# Reshaping a nanobody against an SCP2 domain-containing protein

Let's begin on the surface our nanobody covers. The target, an SCP2 domain-containing protein, presents a helical patch rich in methionine and leucine, bordered by loops and by strands carrying lysine and arginine.

Here is the target: MSLENVKEQMTQMLGELEALNATVKFDCKEDGIIFLDATQEPAQLSEEDDFADCTIRISTKNLEKLIAGKLDPMLAYTMGKLKIKGSMGTALKLTNLLN

And here is the starting binder: EVQLLESGGGLVQPGGSLRLSCAASGFISKNSALSWVRQAPGKGPEWVSGISMLNGSIYYADSVQGRFTISRDNSKNTLYLQMNSLRAEDTAVYYCARYEMDPSLEVNWGPTIASRGQGTLVTVSS

The two are predicted to dock like this:
């Protein structure tokens, strides 16, 4: 399970993710950073560790499950499998776009 | 404003059963999860089980999987926890908790419990 596989899946979804109109940083801990800038057309992915409207700390395995629709974001949040810093509205909008 | 009130705790022998209830008042949004959290004496809180208001998904902690069943009666706005095959280590105060992703808020690494009751004591002892 690699971060590159997750990046490829997200790259295929950039068209849908443009609706987010915000920046999201996925902190996959020791596996690294995925930075989504959906304030641009086209939306862009990078590995920059910059400020984002919403930072989501999540394991690579759980992020892949979330993108695949195999992890309920509300329960992931309540169980601590997904932690959020910044805009909750951005996080919620993102999870709606991924499912 | 959501208020939660737990009931159904008590003293029970090992191997016994209890059913906990959580009466909720107020509106519970689809961006919520209802959960049972327990705290044993001298320990920190332990998440037990939850149900998503978004799609009805249910999860259990490994320590209770197969023994406890969470359910909800929407017509009574009540959450239940059926506890079977109780063990001494299940002794704790059980809280009903509501978690919510409120789009108007900024958060700092949550999760933060949005609402919680006062708890109901379950004692499993011979």
């Amino acid at each position: 399970m690699s971060l590159e596989n997750v990046k490829e899946q997200m790259t295929q979804m950039l068209g849908e993710l443009e609706a987010l109109n915000a920046t999201v940083k996925f902190d996959c801990k020791e596996d690294g950073i995925i930075f989504l800038d959906a304030t641009q057309e086209p939306a862009q992915l990078s590995e920059e560790d910059d400020f984002a409207d919403c930072t989501i700390r999540i394991s690579t395995k759980n992020l892949e499950k979330l993108i695949a629709g195999k992890l309920d974001p509300m329960l992931a949040y309540t169980m601590g499998k997904l932690k959020i810093k910044g805009s909750m509205g951005t996080a919620l909008k993102l999870t709606n776009l991924l499912n | 404003e959501v208020q939660l009130l737990e009931s159904g705790g008590g003293l029970v022998q090992p191997g016994g059963s209890l059913r906990l209830s959580c009466a909720a008042s107020g509106f519970i949004s689809k961006n919520s999860a209802l959960s049972w959290v327990r705290q044993a004496p001298g320990k920190g809180p332990e998440w037990v089980s939850g149900i998503s208001m978004l799609n009805g998904s249910i999860y259990y902690a490994d320590s209770v999987q197969g023994r406890f069943t969470i359910s909800r009666d929407n017509s009574k706005n009540t959450l239940y926890l059926q506890m079977n095959s109780l063990r001494a280590e299940d002794t704790a105060v059980y809280y009903c908790a509501r978690y919510e992703m409120d789009p108007s808020l900024e958060v700092n690494w949550g999760p933060t419990i949005a609402s919680r009751g006062q708890g109901t004591l379950v004692t499993v002892s011979s």

Every structure and binding effect here, however plausible, is computed rather than measured. Numbering runs sequentially along each chain, not by an antibody scheme.

The binder's CDR2 loop sits at target D72, L75 and M79, while CDR3 makes backbone hydrogen bonds along target I84 to G89. We compare each candidate with the parent, the best design so far.

## P103T

We start in CDR3, swapping proline for threonine. P103 rests against target L92 and shares a backbone hydrogen bond with target G89.

With P103T, predicted binding suffers, so proline stays. Threonine touches G89 but loses both original interactions. The missing bond is the likely cost, despite a new one between binder T112 and target Y77.

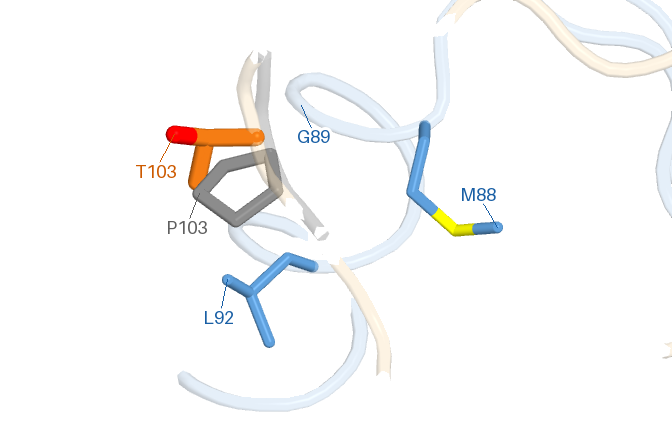
P103T beside target M88, G89 and L92, with the old side chain gray, the new one orange and target residues blue. Each close-up shows one of several predicted models, with close polar atoms joined by dashes; only those that persist from model to model count as bonds in the text.

## M101Y

Binder M101, in CDR3, nestles among target M74, Y77, M88, A91 and L92.

When you put M101Y into the binder, predicted affinity holds, and we keep methionine. Tyrosine retains most of the packing and hydrogen-bonds to target T78 and the M74 backbone. In CDR2, Y59 gains bonds while S52 loses its bond to target D72, so gains and losses may cancel.

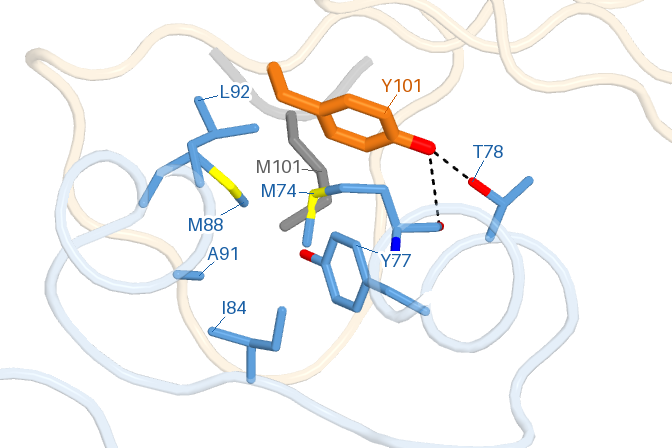
M101Y among target M74, Y77, T78, M88 and L92.

## Y59F+W109F

Now two aromatics become phenylalanine. Y59, in CDR2, lies against target L75 and M79. W109, in CDR3, spans target T55, R57 and K83 to K85, bonding backbone to backbone with I84.

If the binder takes on Y59F+W109F, engagement is predicted to be impaired, so neither is kept. Both phenylalanines reach the same partners as before. Perhaps the smaller ring at 109 covers the strands less fully, but we cannot separate the two substitutions.

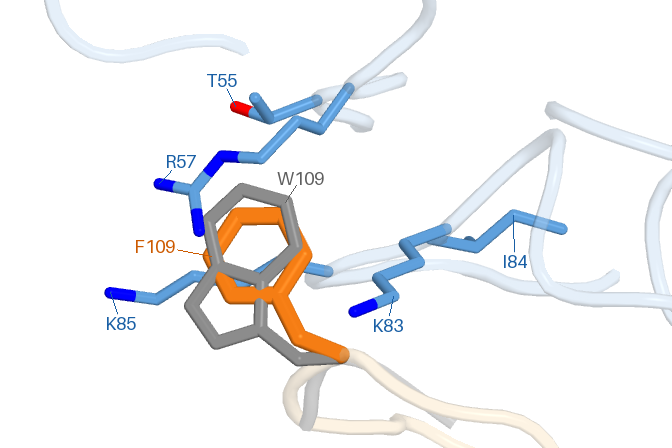
W109F against target T55, R57, K83, I84 and K85.

## G110A

Next door in CDR3, G110 only grazes target Y77, K83 and I84.

Once G110A is introduced, the modelled interaction persists much as before, and the parent stands. Alanine merely brushes Y77, so its methyl group seems tolerated without adding anything.

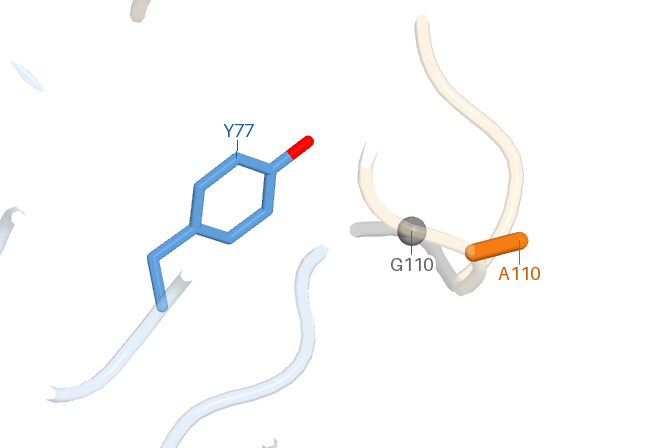
G110A beside target Y77.

## L105A+E106Q

In CDR3, L105 makes a backbone hydrogen bond with target M88, and E106 leans on target G86.

Computationally, the binder carrying L105A+E106Q compares favorably with the parent, and replaces it. Alanine keeps the backbone bond, while glutamine touches target G86 and S87 and hydrogen-bonds to the S87 backbone. That bond may help, as may trimming a leucine that did little packing; either substitution could be responsible.

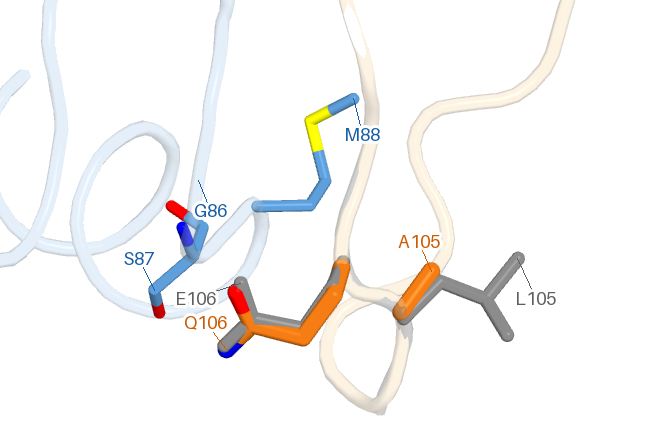
L105A+E106Q along target G86, S87 and M88.

## S32M

Over in CDR1, S32 has only glancing contact with target M74.

Should S32M be made, recognition is expected to deteriorate, so we keep serine. Methionine gets no more purchase on M74. The contacts don't explain the loss, though the loop may accommodate bulk poorly.

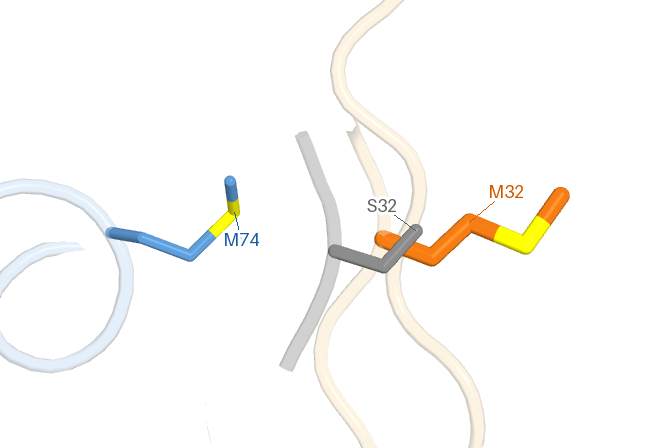
S32M near target M74.

## S52T

In CDR2, S52 hydrogen-bonds to target D72 and touches target L75.

As for S52T, predicted binding is essentially unaffected, and serine remains. Threonine meets target M74 and L75 but gives up the D72 bond, apparently an even trade of polar contact for packing.

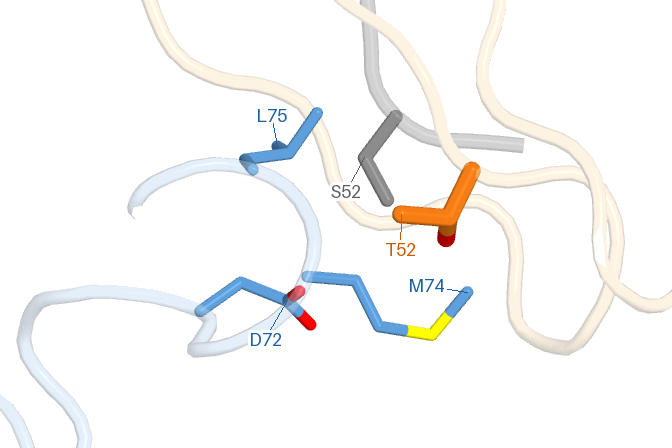
S52T with target D72, M74 and L75.

## P103A

We return to CDR3's P103, with its backbone bond to target G89 and its contact with L92.

When you put alanine here, computed affinity holds, leaving the parent in place. Alanine loses L92 but keeps the G89 bond. Set beside threonine, which loses both, this suggests the bond matters more.

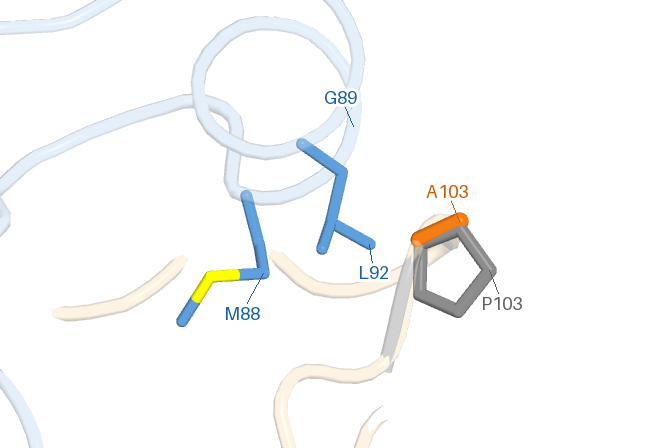
P103A beside target M88, G89 and L92.

## S32L

This candidate puts leucine in place of CDR1's S32, on the fringe of target M74.

If the binder takes on S32L, its modelled engagement is severely impaired, and serine stays. Leucine hardly reaches M74. Elsewhere, binder Y59 gains contact with target D72, while binder Q106 loses its bond to target S87. With methionine also unfavorable, I infer that bulk here disturbs the neighboring loops.

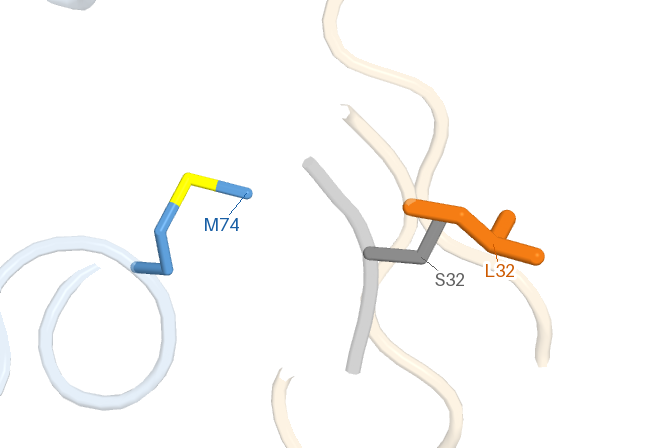
S32L near target M74.

## Y59M

In the current parent, CDR2's Y59 lies against target L71, L75 and M79 and hydrogen-bonds to the backbone of target K70.

Once Y59M is introduced, the predicted interaction strengthens, giving us a new parent. Methionine drops the bond but keeps all three hydrophobic partners, which a flexible chain may fit better than a rigid ring. Binder W47 also gains a hydrogen bond to target T78, and binder L54 now meets target M74.

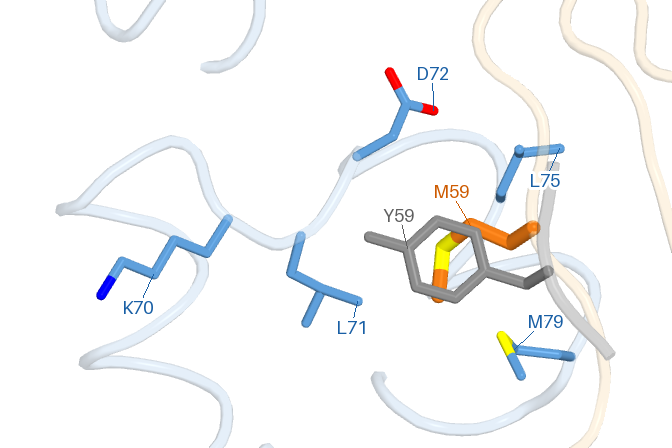
Y59M among target K70, L71, L75 and M79.

## L54F+I58L

Staying in CDR2, L54 rests on target M74, while I58 scarcely reaches target L75.

Computationally, the L54F+I58L candidate binds comparably to the parent, and neither substitution is carried forward. Phenylalanine still rests on M74 and leucine remains marginal, so these hydrophobic exchanges seem to offer nothing new.

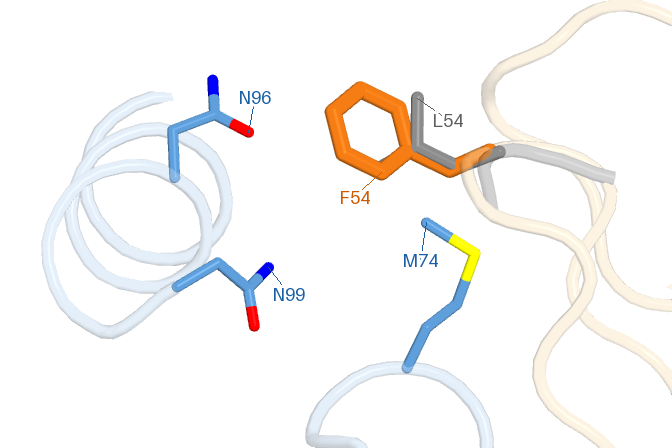
L54F with target M74, N96 and N99.

## K30Q

K30, in CDR1, sits at the interface's edge, just skimming target M74.

Should K30Q be made, recognition is predicted to continue about unaltered, so lysine stays. Glutamine is similarly peripheral, which suggests this charge matters little.

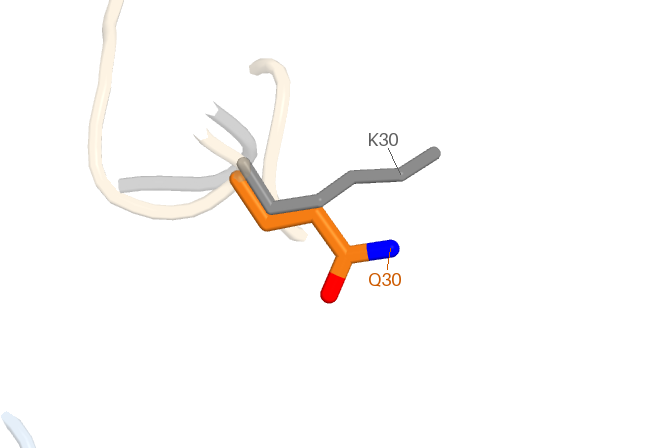
K30Q, with no target residue close enough to be drawn.

## A105Y

Back in CDR3, A105 holds target M88 through a backbone hydrogen bond.

With A105Y, predicted binding suffers badly, and we retain alanine. Tyrosine keeps the bond but adds no packing, and binder L54 loses target M74. The local contacts don't account for so large a drop; possibly the ring shifts how the loop sits.

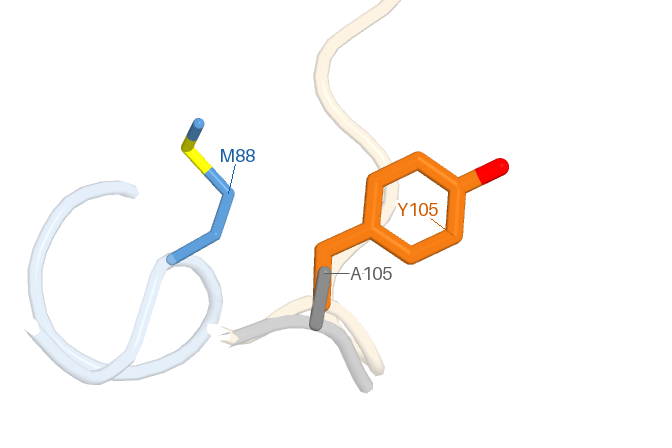
A105Y beside target M88.

## N108I

Further along CDR3, N108 lightly brushes target I84 and K85.

When you put N108I into the binder, predicted affinity falls, so asparagine stays. Isoleucine retains only faint contact with I84. A branched, nonpolar side chain is plausibly a poor neighbor for the charged K85.

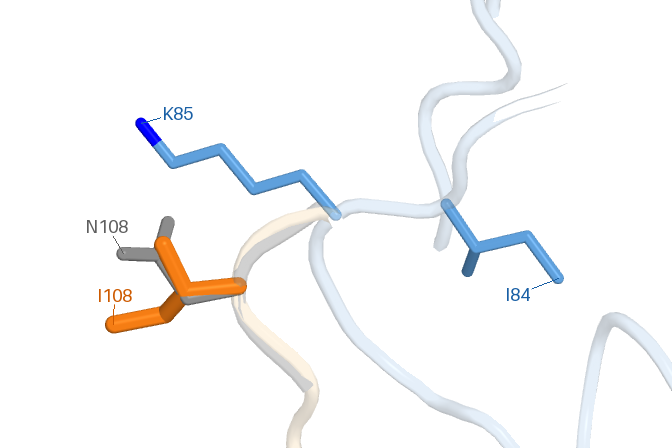
N108I near target I84 and K85.

## G110E

Now glutamate replaces CDR3's G110, which makes only passing contact with target Y77, K83 and I84.

If the binder takes on G110E, engagement is expected to be enhanced, and this becomes the parent. Glutamate lies against K83 and forms a salt bridge with it, while binder M59 gains target K81. Since alanine here makes little difference, the charge pairing is the likely benefit.

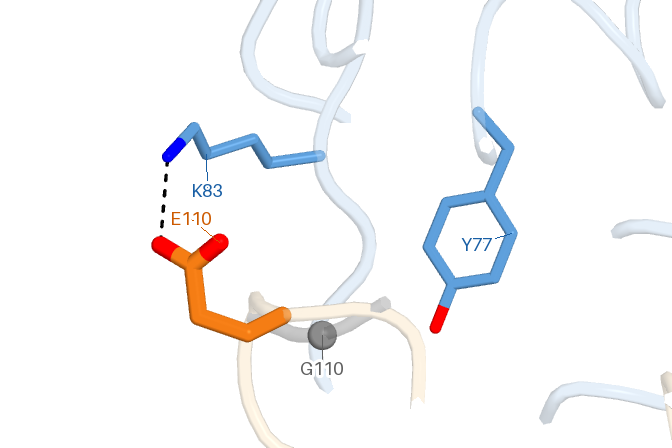
G110E with target Y77 and K83.

## M59L

CDR2's M59 now touches target L71, L75, M79 and K81.

Once M59L is introduced, the modelled interaction stays about as strong, and methionine remains. Leucine keeps the three hydrophobic partners but misses K81; binder A33 and M101 also lose target M74 and Y77, respectively. Covering the hydrophobic trio appears to be what counts.

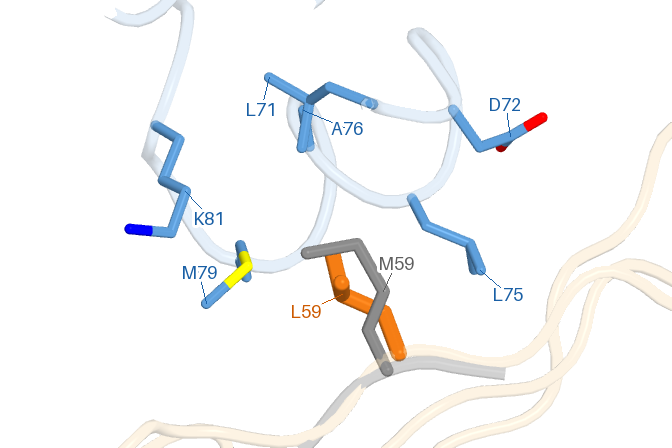
M59L among target L71, L75, M79 and K81.

## N108G+E110G

Here two CDR3 residues become glycine. In this parent, N108 hydrogen-bonds to target K85, and E110 pairs with target K83.

Computationally, the binder carrying N108G+E110G compares very unfavorably with the parent, which we keep. Both polar interactions vanish, as does binder M59's contact with target K81, and new packing by binder S52 and Q106 doesn't compensate. Undoing G110E probably explains part of the loss; the missing K85 bond and a floppier loop may add to it.

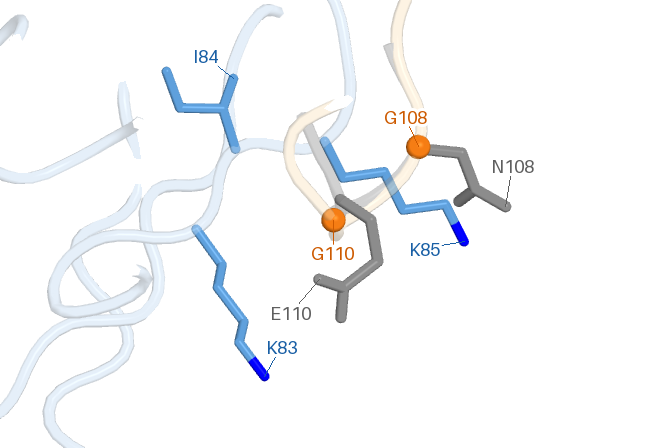
N108G+E110G beside target K83, I84 and K85.

## Y59M+L105A+E106Q+G110E

These four substitutions give our best design, which has a confidently modelled interface and is predicted to bind far better than the start.

Here is its sequence: EVQLLESGGGLVQPGGSLRLSCAASGFISKNSALSWVRQAPGKGPEWVSGISMLNGSIMYADSVQGRFTISRDNSKNTLYLQMNSLRAEDTAVYYCARYEMDPSAQVNWEPTIASRGQGTLVTVSS

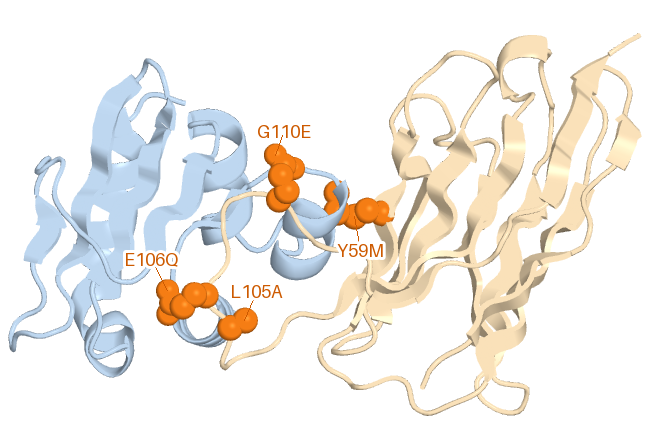
The whole final complex, with the target pale blue, the binder pale orange and the side chains of Y59M+L105A+E106Q+G110E as orange spheres.

So what does this target want? The predictions favor a CDR3 whose backbone bonds at 103, 105, 107 and 109 to target G89, M88, G86 and I84, respectively. Around that frame, the best design keeps tryptophan at 109 across the strands and methionine at 101 among the helices, and pairs alanine at 105 with glutamine at 106.

Facing the target's lysines, the models prefer glutamate at 110 for K83 and polar asparagine at 108 for K85. In CDR2, they favor methionine or leucine at 59 against target L71, L75 and M79, while binder N55 and S57 hydrogen-bond to target D72.

They argue against bulky hydrophobic residues at binder position 32, tyrosine at 105, isoleucine at 108, phenylalanines at 59 and 109 together, and glycines at 108 and 110 together. And whatever occupies 103, they favor keeping its backbone bond to target G89.